User: Here is an antibody Fv directed at the UPF0235 protein RPR_04990 from Rickettsia peacockii. How does the starting design sit on it?

Target: MDKFYNYNSSSHQALLSFKVKPNSKQNLISNFVIINNIPYLKLSIKAIPEQGKANEEIINYLAKEWKLSRSNIEIIKGHTHSLKTILIKNINEDYLNWIINSYIK

Starting design: VH: QVQLVQSGAEVKKPGASVKVSCKASGYDNDGYFIHWVRQAPGQGLEWMGRIILQSGLVKYAPRLQDRVTMTRDTSTSTVYMELSSLRSEDTAVYYCARSPVPMADVEDDEMYWGQGTTVTVSS VL: DVVMTQSPLSLPVTLGQPASISCKSSQSLVLGNGITFLNWFQQRPGQSPRRLIYKASNRDSGVPDRFSGSGSGTDFTLKISRVEAEDVGVYYCMQDVQSTRTFGQGTRLEIK

In silico complex, binder last:
């Protein structure tokens, strides 16, 4: 099975890999791209590439788009890189599965 | 309004397959699951799995995953449940049901059920 | 799989009196934000099931206010404040905290 996300059913938490393009014309999640056998979800963000601004806008956009609380979304790896690992807490797996599969095609 | 209409009763022999349909009519079915739940005579409810009408994405109950297949036809807003290698213990009423995706921070929309389809497996 | 255990399995009640049905889960149904993924269903004789309660305590549309759900963690209760004749049927709890949904065994409510 390809790992589009990692989910821990006992803690109800997920790890997702993103490829982020800052300073874009719009905030947009598009589709997965495979880099070194790891699927990354492509994410365009309007904020300029100043580290704190782009990262904050990522969290705000995901919270709005996926109807999640901002406090449940945390960048845990890649704070200064385009390839980021994002932790999502307190998420029902069936809901996450539904969300993520909308970007596979 | 929202209405789920299932195909008619079926009588099958052991070892055969059955395919039950569920047509979801009404407004927007996007953002909802279609579940299949069965009930053997005098028994409780057993969740079999669910499908998303628009994408065809499925999740099956582990006990049935080797024998159940769920598919859909978006042009007719119809989902199908096929159960293979039938046994007498598969005799049941089979229901389809539409539910919202279980979101942690939003009130759920209403849940709707089909009328049920009796499947009898006998030699 | 999450095992859901109901008690009692048979519940004779006098018309107009309260009824209470217990449901226990083999693991917590609550997420860290306090939301509980526990549902209650009613099945009247000869009919399809109907959802009564979602997220442990929220009544579905059109469900009379004599029905209430409570509980958290692993212990849940469905209460009917005044049983009416139309309440005869089987009541099921069900969890959707995990993708694989599971039902309790059912509680048959009868008027005695």

Advisor: All structures and changes in binding described here are computed predictions, not measurements. HC and LC mark the binder's heavy and light chains, each numbered sequentially.

The interface centres on target Asp94, which forms salt bridges with HC Arg50 and LC Arg101, accepts a hydrogen bond from LC Ser99 and lies against HC Phe33. Target Asn92 meets LC Phe37 and hydrogen-bonds to the backbones of LC Asp96 and Val97. HC Ile52, Val101 and Met103 cover the target's aromatic pair, Tyr95 and Trp98.

User: Do arginine in place of HC Phe33, lysine in place of HC Arg50 and arginine in place of LC Ser99 reduce affinity?

Advisor: Yes, predicted affinity decreases. All three original residues touch target Asp94, and the variant has no reliable pose. Extra positive charge may be a poor substitute for a precise fit around that carboxylate.

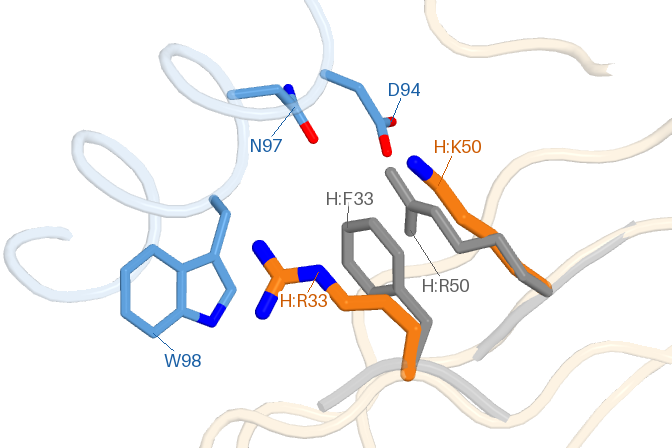
Arginine at HC 33 and lysine at HC 50 are overlaid near target Asp94 and Trp98, with old side chains gray, new ones orange and target residues blue. Only one of the repeated predictions is pictured each time, with dashes for its possible hydrogen bonds; a bond that most other predictions lack is treated as absent in the text.

User: Is the design with aspartate in place of LC Leu31 worse at binding than the baseline?

Advisor: Yes, it is predicted to be worse. This CDR-L1 leucine rests against target His12. Aspartate's placement is uncertain, but trading a nonpolar contact for a charge that prefers water is plausibly costly.

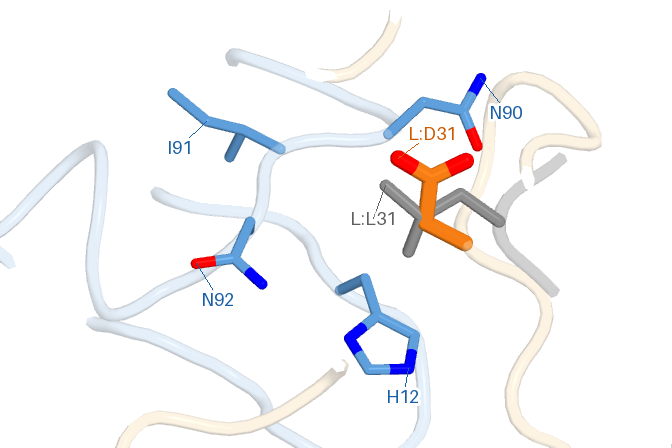
Aspartate at LC 31 is overlaid near target His12 and Asn92.

User: Are tyrosine in place of HC Phe33, aspartate in place of HC Leu57 and asparagine in place of LC Leu31 bad news for binding?

Advisor: Yes, modelled binding suffers. The originals lie against target Asp94, Asn101 and His12, respectively. Each site becomes more polar, but there is no dependable structure and no mutation can be singled out.

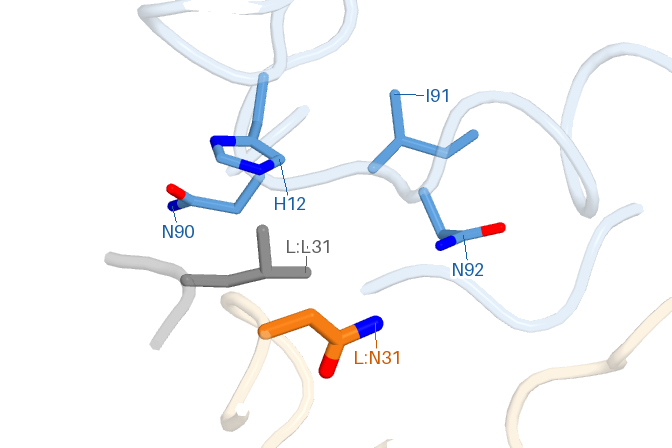
Asparagine at LC 31 is shown with target His12 and Asn92.

User: Does arginine in place of HC Leu57 reduce affinity?

Advisor: No, predicted affinity seems steady. Arginine keeps this CDR-H2 position's contact with target Asn101 and adds a hydrogen bond to it, perhaps merely replacing one to water. The baseline keeps leucine.

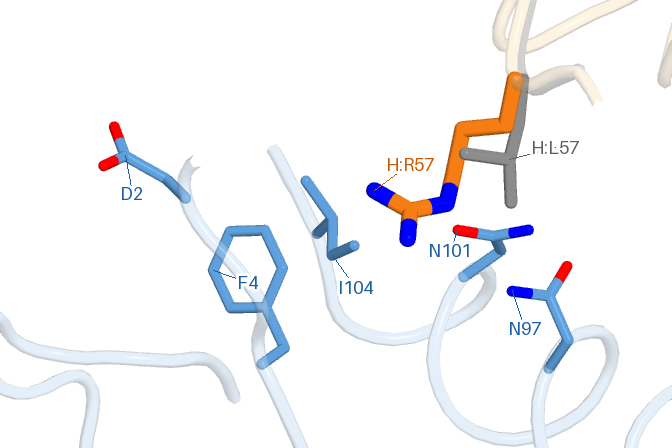
Arginine at HC 57, with leucine overlaid, is shown near target Asn101 and Ile104.

User: Is the design with isoleucine in place of HC Val101 a poorer binder than the baseline?

Advisor: Yes, it is computed to be worse. This CDR-H3 valine nestles against target Tyr95 and Trp98. Isoleucine adds just one carbon, and its shape may fit awkwardly, though the pose is too uncertain to tell.

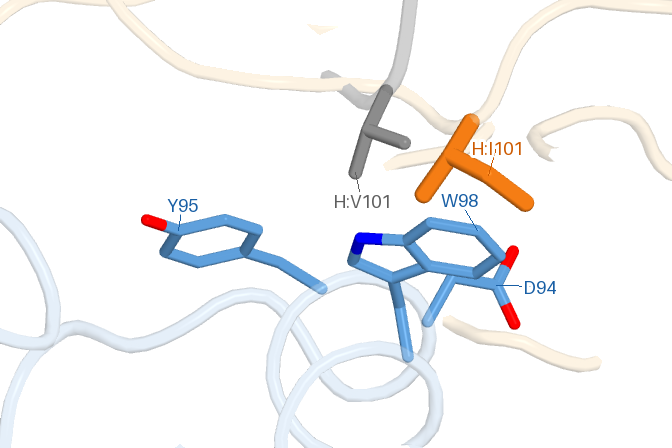
Isoleucine at HC 101 is shown with target Tyr95 and Trp98.

User: Are histidine in place of HC Arg50, valine in place of HC Asp105 and tyrosine in place of LC Ser99 bad news?

Advisor: Yes, binding is expected to suffer. HC Asp105 only grazes target Lys67, while the other two supply a salt bridge and a hydrogen bond to target Asp94. No clear pose emerges, but the rings probably cannot reproduce those bonds.

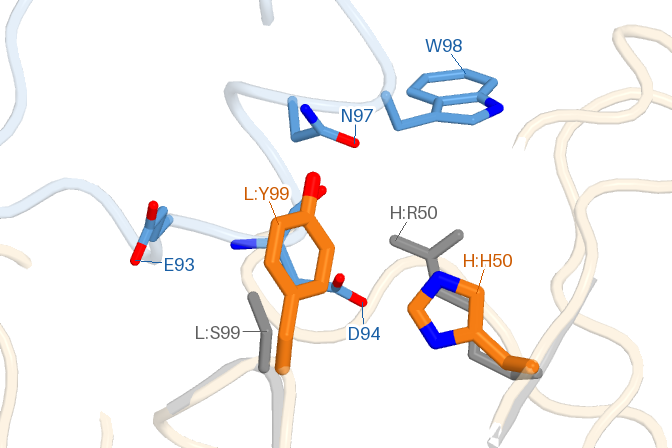
Tyrosine at LC 99 and histidine at HC 50 are overlaid near target Glu93 and Asp94.

User: Do glycine in place of HC Met103, isoleucine in place of HC Asp105 and isoleucine in place of LC Val97 reduce affinity?

Advisor: No, predicted affinity increases greatly, and this design becomes the baseline. In CDR-L3, LC Ile97 keeps the backbone bond to target Asn92 and now reaches target His12. HC Gly103 gives up most of methionine's contact with target Tyr95, and HC 105 still only brushes target Lys67. HC Leu57 also gains contact with target Ile104. Added nonpolar packing and a more flexible CDR-H3 could both help, but their shares cannot be separated.

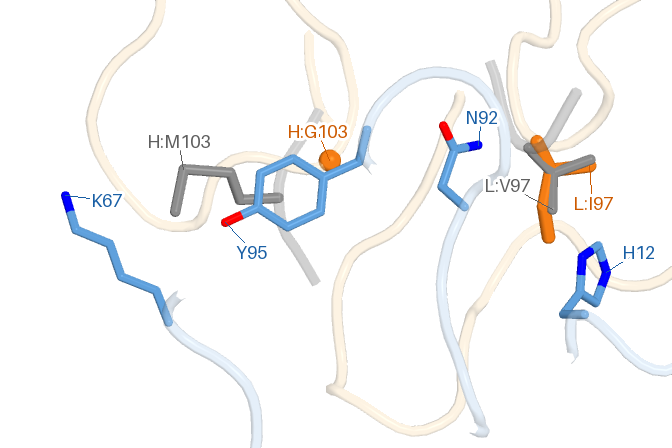
Isoleucine at LC 97 and glycine at HC 103 are shown with target His12, Asn92 and Tyr95.

User: Is the design with lysine in place of LC Leu31, serine in place of LC Asp96 and glycine in place of LC Ser99 worse than this baseline?

Advisor: Yes, predicted binding is far worse. In the baseline, LC Leu31 touches target His12, Asn90, Ile91 and Asn92, the LC Asp96 backbone bonds to target Asn92, and LC Ser99 bonds to target Glu93 and Asp94. The new arrangement is unresolved, but losing a hydroxyl and charging a packing site may both hurt.

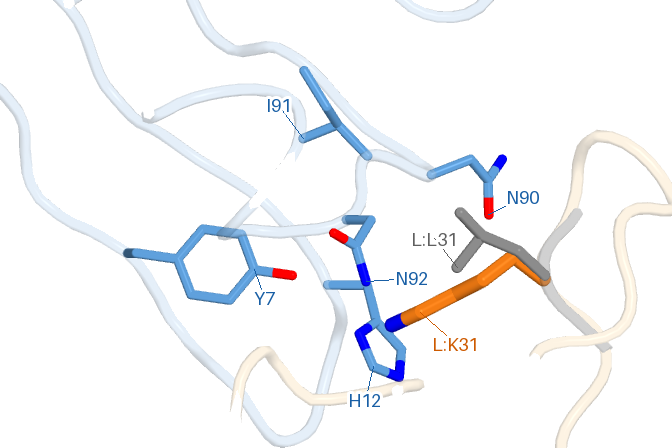
Lysine at LC 31 is overlaid near target His12 and Ile91.

User: Are tyrosine in place of HC Val101 and histidines in place of LC Phe37 and LC Arg101 bad news?

Advisor: Yes, modelled binding suffers badly. The valine and phenylalanine cover target Tyr95, Trp98 and Asn92, and the arginine pairs with target Asp94. The replacements cannot be placed reliably, though a shorter, mostly neutral histidine is unlikely to preserve that salt bridge.

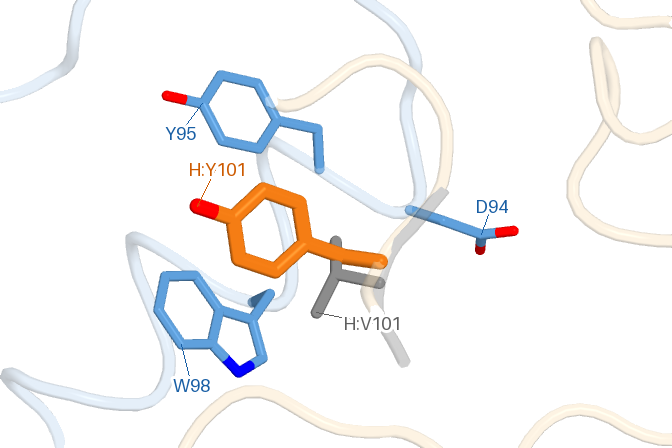
Tyrosine at HC 101 is shown with target Tyr95 and Trp98.

User: Do tryptophan in place of HC Val101, serine in place of LC Ile97 and tyrosine in place of LC Arg101 reduce affinity?

Advisor: Yes, predicted affinity falls sharply. The mutations put a large ring where valine meets the target's aromatic pair, shrink the side chain on target His12 and remove a charge facing target Asp94. Without a trustworthy pose, each remains a possible cause.

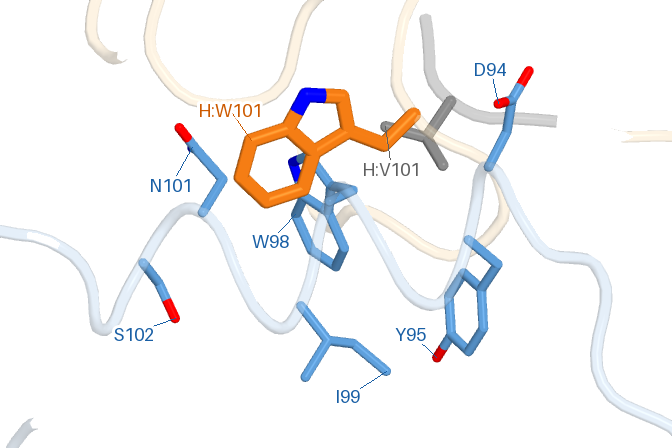
Tryptophan at HC 101 is overlaid near target Tyr95 and Trp98.

User: Is the design with glutamine in place of LC Leu31, serine in place of LC Ile97 and lysine in place of LC Ser99 worse than the baseline?

Advisor: Yes, it is predicted to bind far worse. Both aliphatic partners of target His12 turn polar, and a long side chain replaces the hydroxyl at target Glu93 and Asp94. The new contacts are unclear, but complementary charge apparently does not rescue this combination.

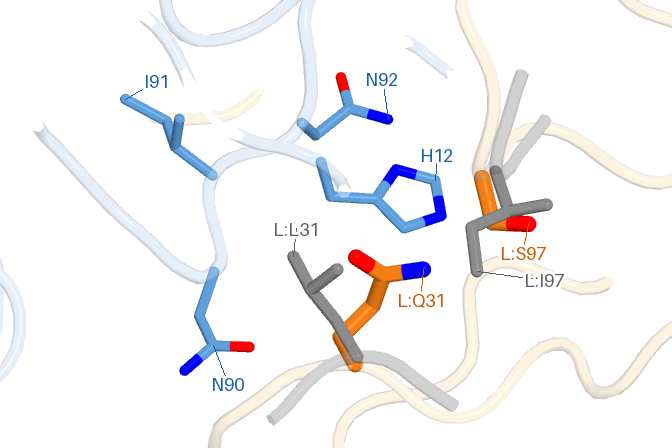
Glutamine at LC 31 and serine at LC 97 are overlaid near target His12 and Asn92.

User: Are alanine in place of HC Gly31, glutamate in place of HC Gly103 and isoleucine in place of LC Leu31 bad news?

Advisor: Yes, computed binding suffers greatly. In CDR-H1, HC 31 trades a backbone hydrogen bond to target Trp98 for simple packing, and HC Leu57 loses target Ile104. Yet LC Ile31 keeps leucine's partners, HC Ile105 settles against target Lys67, and HC Glu103 touches target Tyr95 and Asn92, bonding to the latter's backbone. Those gains may be outweighed by the losses or by partly burying a charge.

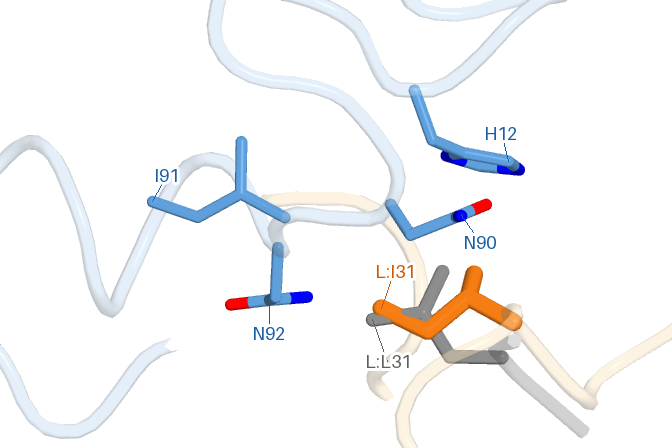
Isoleucine at LC 31 is shown with target His12, Asn90, Ile91 and Asn92.

User: Does proline in place of HC Ser55 reduce affinity?

Advisor: Yes, predicted affinity decreases. This CDR-H2 serine hydrogen-bonds to target Asn101 through both backbone and side chain. Proline lacks a hydroxyl and an amide hydrogen and merely rests there, a likely reason for the drop. HC Ile52, Leu57 and Lys59 also lose target Asn101, Ile104 and Glu93, respectively.

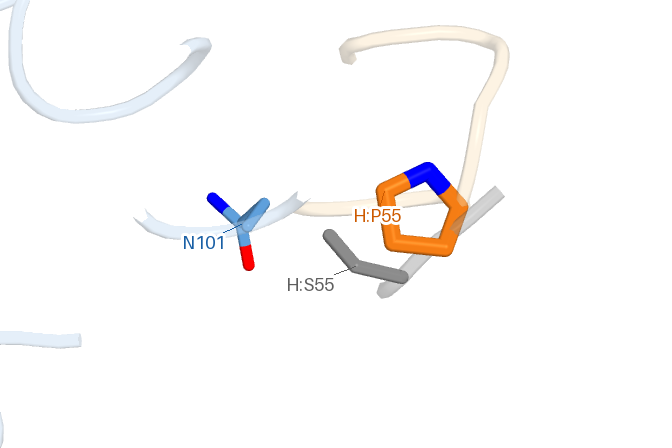
Proline at HC 55 is shown with target Asn101.

User: Is the design with lysine in place of HC Val101 worse than the baseline?

Advisor: No, it is predicted to bind better and becomes the baseline. Lysine leaves target Tyr95 but stays against target Trp98, presumably through its hydrocarbon stem. HC Pro102 now meets both rings, and HC Ser55 reaches target Ile104, so the benefit may come from how the loops settle.

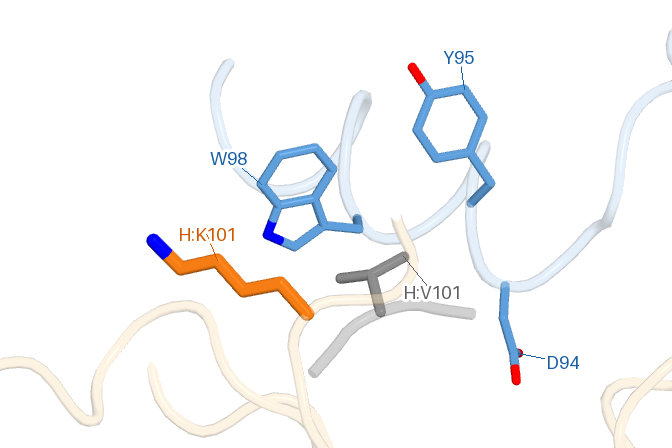
Lysine at HC 101 is shown with target Tyr95 and Trp98.

User: Are arginine in place of HC Gly56, proline in place of HC Lys101 and aspartate in place of HC Ile105 bad news?

Advisor: No, good news: predicted binding rises, and all three join the baseline. HC 56 has no stable target contact before or after, HC Pro101 stays on target Trp98, and the restored HC Asp105 skims target Lys67, where isoleucine had no lasting contact. HC Ala104 takes over the target's aromatic pair from HC Pro102, and HC Val106 joins in on Trp98. Proline may favor this loop shape, but its effect is not isolated.

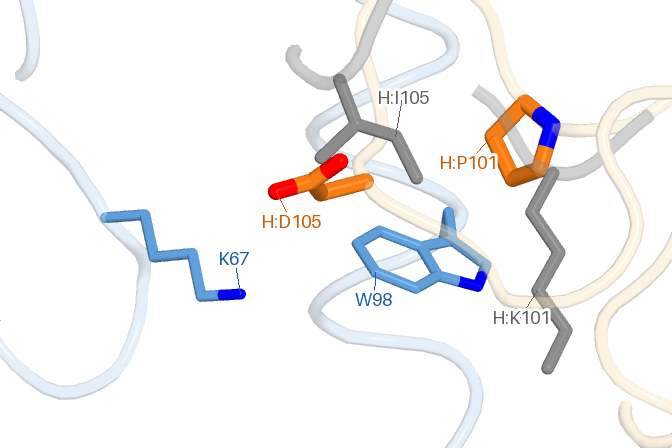
Proline at HC 101 and aspartate at HC 105 are shown with target Lys67 and Trp98.

User: Do leucine in place of HC Phe33, proline in place of HC Ala104 and threonine in place of LC Ser99 reduce affinity?

Advisor: Yes, modelled affinity decreases. HC Leu33 loses target Trp98 and hardly reaches Asp94, while HC Pro104 keeps target Tyr95 but swaps Trp98 for Lys67. LC Thr99 touches target Asp94 without serine's hydrogen bonds. HC Gln54 gains target Ser102, but other CDR-H2 contacts vanish. A looser hold on target Asp94 and Trp98 is a plausible cause.

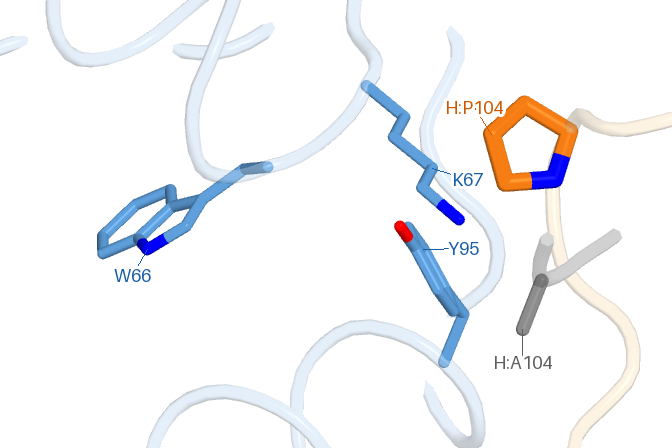
Proline at HC 104, with alanine overlaid, is shown near target Lys67 and Tyr95.

User: Is the design with histidine in place of HC Phe33 worse than the baseline?

Advisor: Yes, predicted binding is far worse. Phenylalanine spans target Asp94 and Trp98, whereas histidine keeps only Asp94, and CDR-H2 loses contacts with target Asn101 and Ile104. A new salt bridge from HC Asp105 to target Lys67 and contact between LC Leu31 and target Asn90 do not compensate. The larger, nonpolar ring probably supports the surrounding interface.

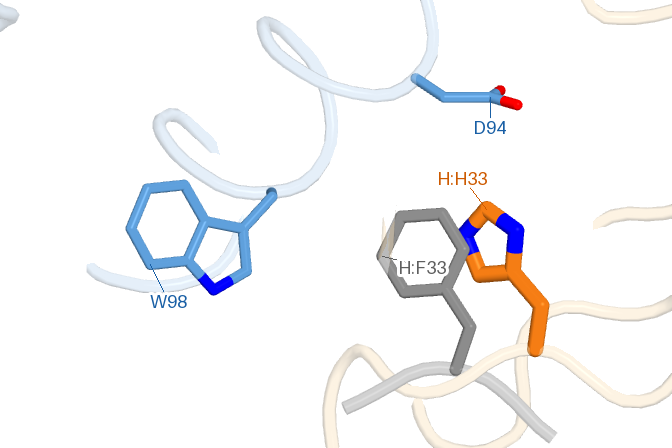
Histidine at HC 33 is shown with target Asp94 and Trp98.

User: Is isoleucine in place of HC Leu57 bad news for binding?

Advisor: No, the prediction is neutral, and leucine stays. Isoleucine loosens the contacts with target Asn97 and Ile104, and the salt bridge from HC Lys59 to target Glu93 disappears, suggesting that these interactions contribute little.

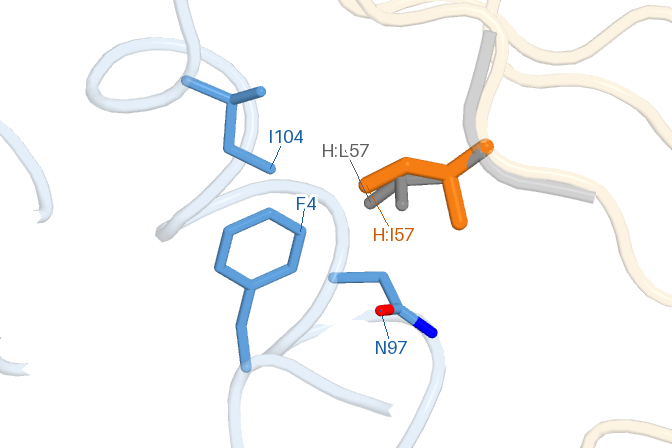
Isoleucine at HC 57 is shown with target Phe4, Asn97 and Ile104.

User: Which design ranks best overall, and what does this target want from a binder?

Advisor: The best differs from the start by HC Arg56, Pro101 and Gly103 and LC Ile97. It has a confidently modelled interface and is predicted to bind far better.

Final design: VH: QVQLVQSGAEVKKPGASVKVSCKASGYDNDGYFIHWVRQAPGQGLEWMGRIILQSRLVKYAPRLQDRVTMTRDTSTSTVYMELSSLRSEDTAVYYCARSPPPGADVEDDEMYWGQGTTVTVSS VL: DVVMTQSPLSLPVTLGQPASISCKSSQSLVLGNGITFLNWFQQRPGQSPRRLIYKASNRDSGVPDRFSGSGSGTDFTLKISRVEAEDVGVYYCMQDIQSTRTFGQGTRLEIK

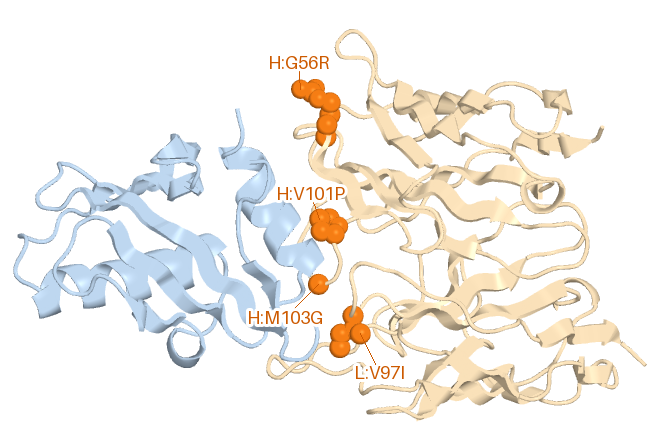
The final complex shows the target in pale blue, the binder in pale orange and side chains that differ from the start as orange spheres.

The predictions favor surrounding target Asp94 with arginines at HC 50 and LC 101, serine's small hydroxyl at LC 99 and phenylalanine at HC 33, which also reaches target Trp98. Around target His12 and Asn92, they favor nonpolar LC Leu31, Phe37 and Ile97, with backbone hydrogen bonds from CDR-L3. Target Asn101 suits the hydrogen bonding of HC Ser55. Target Tyr95 and Trp98 suit a CDR-H3 carrying compact HC Pro101, Gly103, Ala104 and Val106, although lysine also outperforms valine at HC 101. HC 57 tolerates arginine or isoleucine.

Single mutations argue against histidine at HC 33, proline at HC 55, isoleucine at HC 101 and aspartate at LC 31. Replacing the arginines or serine around target Asp94, or putting large rings at HC 101, also looks unfavorable, though that evidence comes only from combined mutations.